# Reshaping a nanobody against an Rrf2 family regulator

The target is an Rrf2 family transcriptional regulator from an unclassified Treponema, possibly just one domain of it. The binder is a 122-residue nanobody.

Target sequence: MVSAGTKYGLRFAVELAIRWGEGPIDAASAAKKRGIPESYLRKIASALRKTGLVAADRGQAGGYRLNLPPSSISVLDIYDALETPGSVPAGKPDPVDACWESFERELRERLGGTSLEDIARSFPEGPSDWNI

Starting design: QVQLVESGGGVVQAGGSLRLSCAASGSNVIINLMAWYRQAPGNVRRLVAAISLDERIKNYEDSVRGRFTISRDNAENTVSLQMNSLKPEDTAIYYCNVAYDDEDTGGSGSSWGQGTQVTVSS

Every structure and change in binding here is a computed prediction, not a measurement. Numbering runs sequentially along each chain rather than following an antibody scheme, and residues are the binder's unless marked as the target's.

The starting design engages the target with all three binding loops, or CDRs. L33 of CDR1, framework L47 and A50 of CDR2 gather around target L68. Farther along CDR2, R56, I57 and N59 meet target helical residues, including D77 and D80. In CDR3, D101 forms a salt bridge with target R49, while S108 pairs its backbone with that of target A56, in a strand.

## Candidate 1: L33→Y/G107→P

L33 rests against target G52 and L68, while G107 in CDR3 only grazes target R49, A56 and R58. The predicted consequence of L33→Y/G107→P is greatly weakened binding, so the starting design remains the running best.

No reliable binding arrangement emerges. Tyrosine may crowd the leucine's space, or proline may restrict the loop, but the two effects cannot be separated.

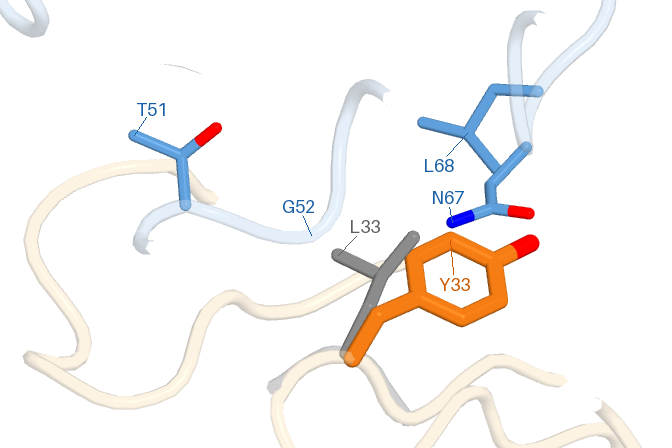
L33→Y laid onto the earlier pose near target T51, G52, N67 and L68, with the old side chain gray, the new one orange and target residues blue. The close-ups each come from a single predicted structure, whose polar contacts are dashed; only those that persist from model to model count as bonds in the text.

## Candidate 2: I57→K

I57 lies against target T51, L53 and D77. After I57→K, modelled binding deteriorates sharply, and isoleucine stays.

Lysine forms a salt bridge with target D77 but gives up target T51 and L53. The hydrogen bonds from R56 to target D80 and from N59 to target D77 also disappear. The charge pair seems a poor trade for nonpolar packing and the bonds around it.

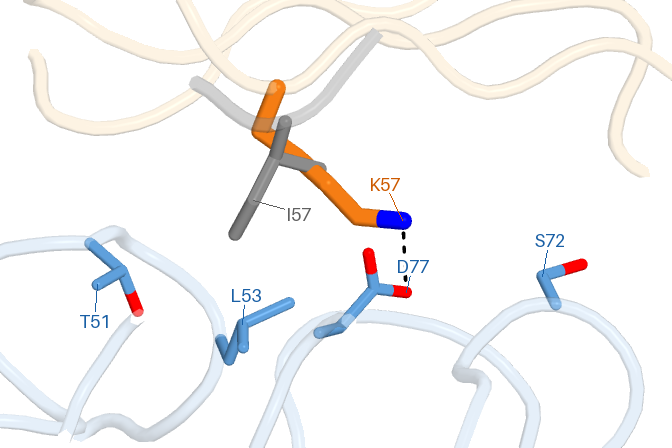
I57→K beside target T51, L53, S72 and D77.

## Candidate 3: G106→Y

G106 in CDR3 hydrogen-bonds through its backbone to target R49. If G106→Y is built in, the target is expected to find the nanobody an essentially unchanged partner. The running best stands.

Tyrosine only brushes target R49, and the backbone bond is gone, suggesting that this bond contributes little.

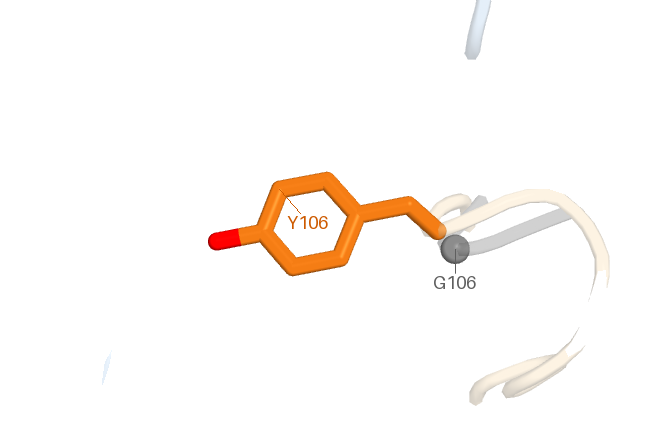
G106→Y, with no target residue close enough to draw.

## Candidate 4: R56→H/I57→T

R56 leans on target D80 and hydrogen-bonds to its backbone, while I57 contacts target T51, L53 and D77. The thing to know about R56→H/I57→T is that it greatly weakens the predicted interaction. Neither replacement is kept.

The nanobody cannot be placed with confidence. Both new side chains are shorter and threonine is more polar than isoleucine, so CDR2 may lose reach, nonpolar surface or both.

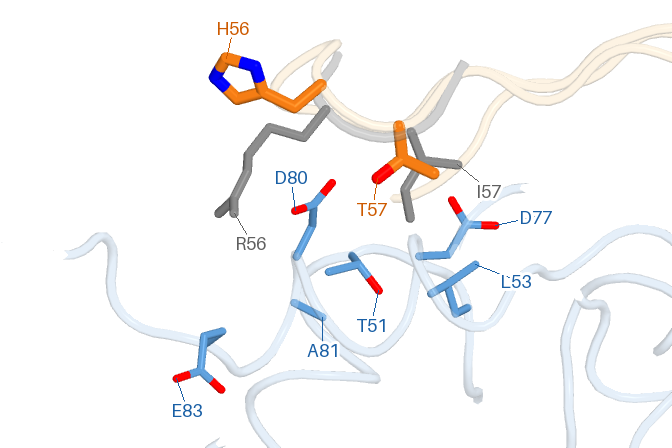
R56→H/I57→T near target T51, L53, D77, D80, A81 and E83.

## Candidate 5: I57→F/D101→Y

This candidate puts aromatic rings in place of I57, which touches target T51, L53 and D77, and D101, the salt-bridge partner of target R49. The computed consequence is weakened binding, and the pair is dropped.

F57 contacts target L53, L68 and D77, while Y101 merely skims target A56 and R58. Target R49 loses its salt bridge and its bonds with N32 and G106, and S108 leaves target A55. Disruption around target R49 is a plausible cause, though phenylalanine's bulk could also contribute.

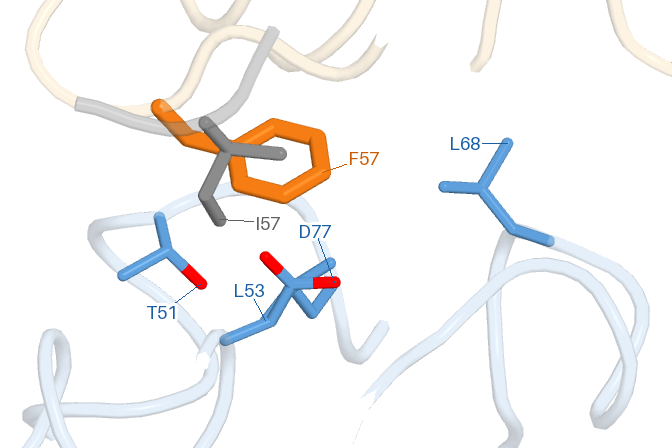
I57→F among target T51, L53, L68 and D77.

## Candidate 6: L53→R

The binder's own L53, in CDR2, has no lasting contact with the target. Predicted binding after L53→R remains comparable, and the running best keeps leucine.

Arginine finds no steady partner either, which probably explains why the added charge matters so little.

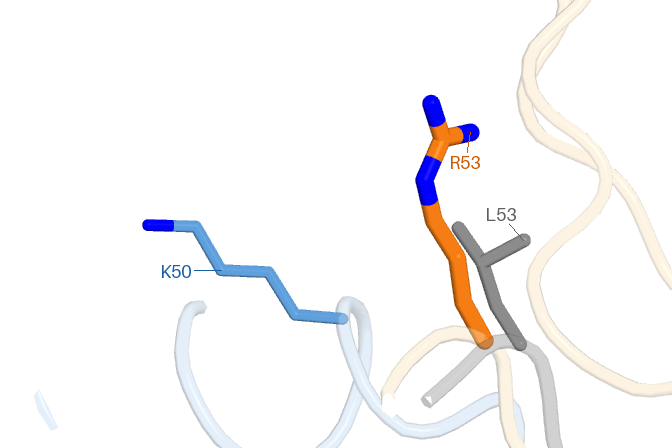
Binder L53→R near target K50.

## Candidate 7: N28→G/A99→D

N28 in CDR1 makes no persistent target contact, whereas A99 in CDR3 sits against target N67. With N28→G/A99→D engineered in, the target is predicted to find a much looser partner, so both replacements are discarded.

There is no trustworthy pose to inspect. Burying a charge where alanine fits could be costly, although glycine might also loosen CDR1.

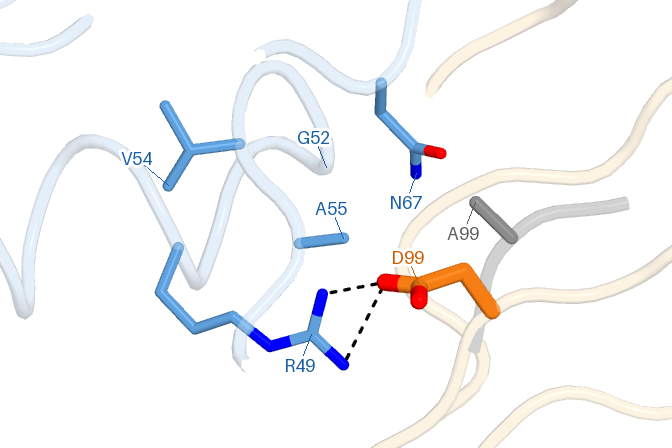
A99→D with target R49, G52, V54, A55 and N67.

## Candidate 8: L33→P

L33, which contacts target G52 and L68, now changes alone. The point about L33→P is that it leaves the computed strength of the interaction about the same. It is not carried forward.

The nanobody adopts a different pose, with proline against target R49 and K50. The tie therefore appears to reflect another way of docking and says little about whether proline fits the original site.

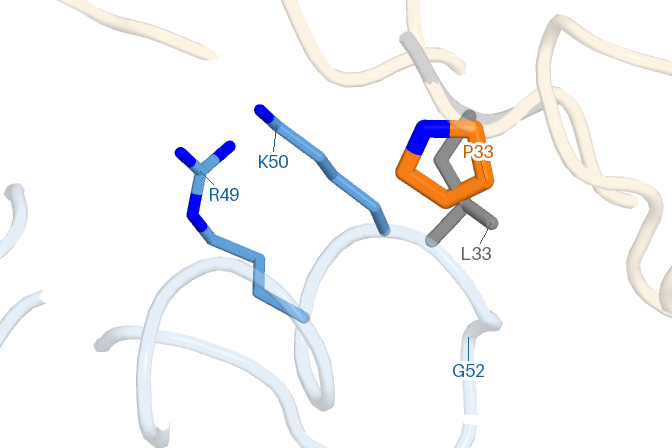
L33→P near target R49, K50 and G52, with the old binder laid onto the new pose.

## Candidate 9: N32→L

N32 in CDR1 hydrogen-bonds to the backbone of target R49. The predicted consequence of N32→L is strengthened binding, and this candidate becomes the running best.

Leucine trades that bond for packing against target G52. Glycine leaves its backbone accessible, and covering it with a nonpolar group may be worth more than a hydrogen bond that competes with water.

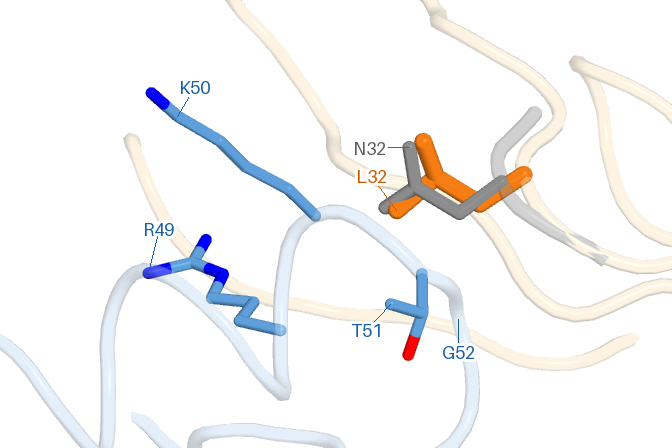
N32→L beside target R49, K50, T51 and G52.

## Candidate 10: S52→N/G107→Y

In the running best, S52 of CDR2 scarcely reaches target T51, and the backbone of G107 hydrogen-bonds to target R49. After S52→N/G107→Y, modelled binding improves, and both replacements join L32 in the running best.

N52 hydrogen-bonds to the backbone of target T51, and Y107 lies against target D57 and R58. Meanwhile, I57 loses contact with target D77, and S108 loses a hydrogen bond to target R49. Asparagine's longer reach and tyrosine's broad ring could each help, but this candidate isolates neither.

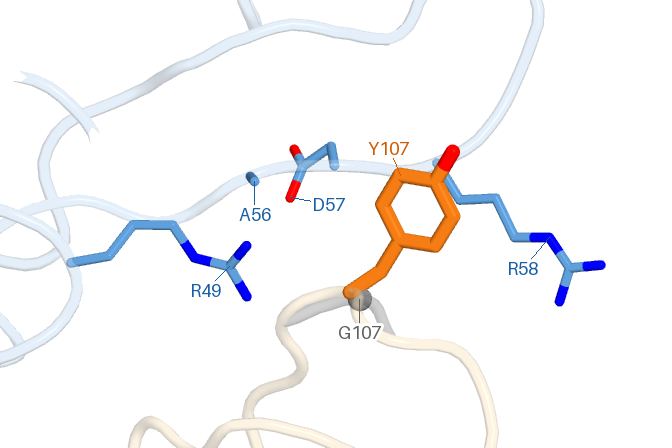
G107→Y with target R49, A56, D57 and R58.

## Candidate 11: L33→M/S108→I

L33 still touches target G52 and L68. S108 nestles against target A55 and A56, bonding to the latter's backbone through both its own backbone and its hydroxyl. If L33→M/S108→I is introduced, the target is expected to find a far looser partner. The running best holds.

Methionine keeps leucine's contacts and adds target L53. Isoleucine retains only the packing against target A55, and R56 loses its bond to target D80. Broken strand pairing is a likely explanation, though methionine cannot be cleared.

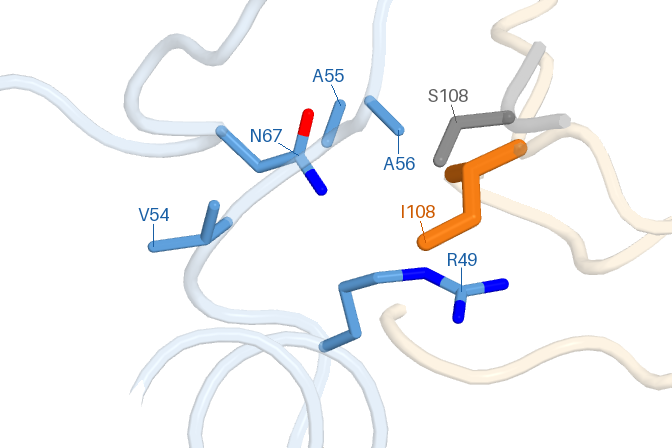
S108→I near target R49, V54, A55, A56 and N67.

## Candidate 12: L33→R

Here arginine replaces the leucine that rests on target G52 and L68. What matters about L33→R is that it severely weakens the predicted interaction, so leucine stays.

No dependable pose is found. A long, charged side chain is probably ill suited to the nonpolar cluster around target L68.

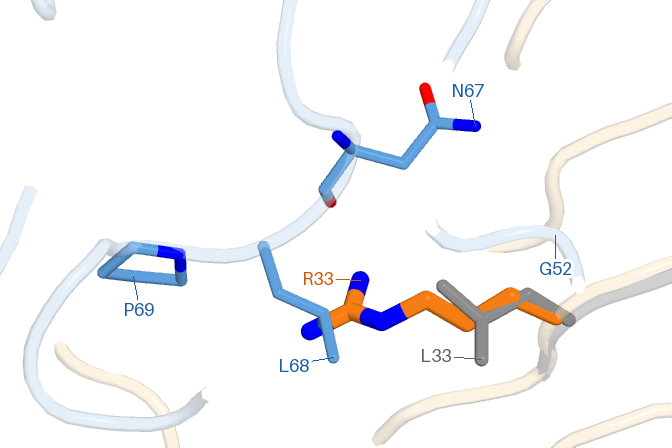
L33→R laid onto the earlier pose near target G52, N67, L68 and P69.

## Candidate 13: Y107→S

Y107 lies across target D57 and R58. The computed consequence of Y107→S is roughly preserved binding, and the running best retains tyrosine.

Serine touches target R58 and hydrogen-bonds to it, while R56 loses its bond to target D80. The ring thus seems dispensable. Either N52 supplies much of candidate 10's gain, or serine makes up for the ring in its own way.

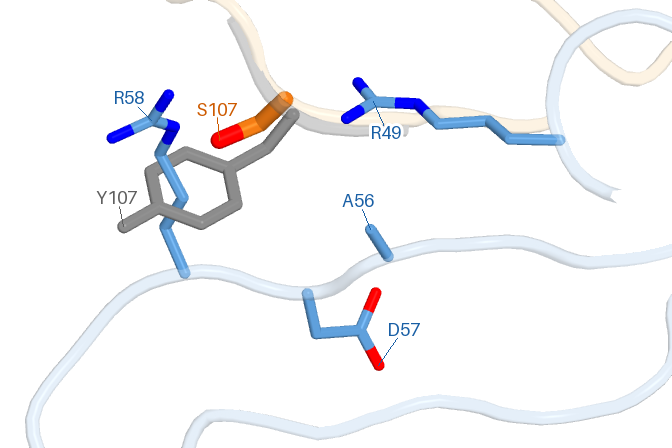
Y107→S beside target R49, A56, D57 and R58.

## Candidate 14: Y107→D/S108→Y

Y107 contacts target D57 and R58, and S108 touches target A55 while pairing with target A56. Predicted binding after Y107→D/S108→Y deteriorates steeply, and neither replacement is adopted.

D107 makes a salt bridge with target R58. Y108 contacts target R49, A55 and N67, hydrogen-bonding to target N67 and the backbone of target G52. However, the pairing with target A56 vanishes, and A99 loses target N67. As in candidate 11, a larger residue at 108 may pry CDR3 off the strand, although aspartate could share the blame.

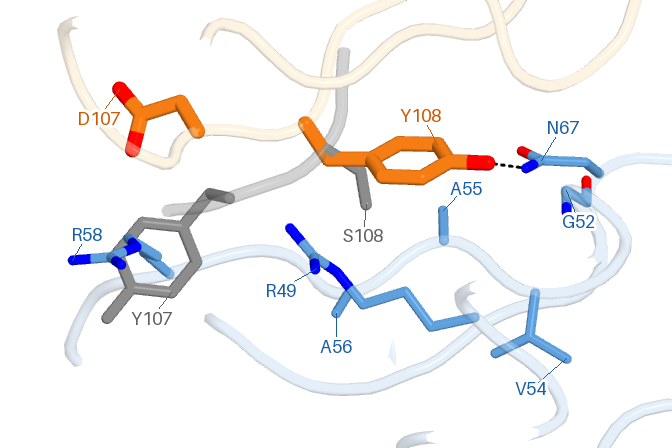
Y107→D/S108→Y among target R49, G52, V54, A55, A56, R58 and N67.

## Candidate 15: L32→E/Y107→E

L32 covers target G52, and Y107 meets target D57 and R58. With L32→E/Y107→E in place, the target is predicted to find a much looser partner. The running best is unchanged.

E107 rests against target R58 and forms a salt bridge with it, but E32 only grazes target R49 through G52. Lost nonpolar packing and the cost of stripping water from carboxylates may outweigh the bridge, with neither replacement tested alone.

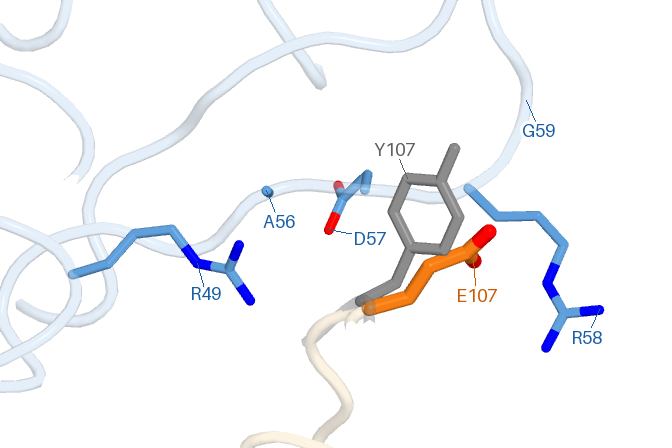
Y107→E near target R49, A56, D57, R58 and G59.

## What this target wants from a binder

The best design overall is candidate 10, carrying N32→L/S52→N/G107→Y. It is predicted to bind far better than the start, and its interface is modelled with confidence.

Final design: QVQLVESGGGVVQAGGSLRLSCAASGSNVIILLMAWYRQAPGNVRRLVAAINLDERIKNYEDSVRGRFTISRDNAENTVSLQMNSLKPEDTAIYYCNVAYDDEDTGYSGSSWGQGTQVTVSS

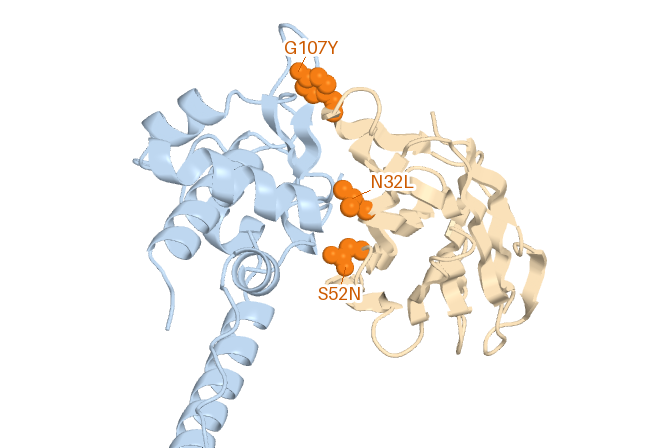
The whole final complex, with the target pale blue, the binder pale orange and the side chains that differ from the start as orange spheres.

The predictions favor a nonpolar center: leucines at 32 and 33 over target G52, L33, L47 and A50 around target L68, and isoleucine at 57 against target L53. Around it, they favor compact polar residues that reach the target's backbone: N52 at target T51, N59 at target S72, and S108 at target A56. Small A99 beside target N67 and acidic D101 opposite target R49 also look worth keeping. The evidence for 52, 99, 101 and 108 comes only from paired replacements, and that for 47, 50 and 59 only from contacts.

There is some freedom at binder positions 53 and 106, and 107 accepts tyrosine or serine. The predictions disfavor arginine at 33, lysine at 57 and, less certainly, bulk at 108 or acids at 32 and 99. They also discourage trading established packing or backbone pairing for a salt bridge, since every candidate that does so is predicted to bind much more weakly.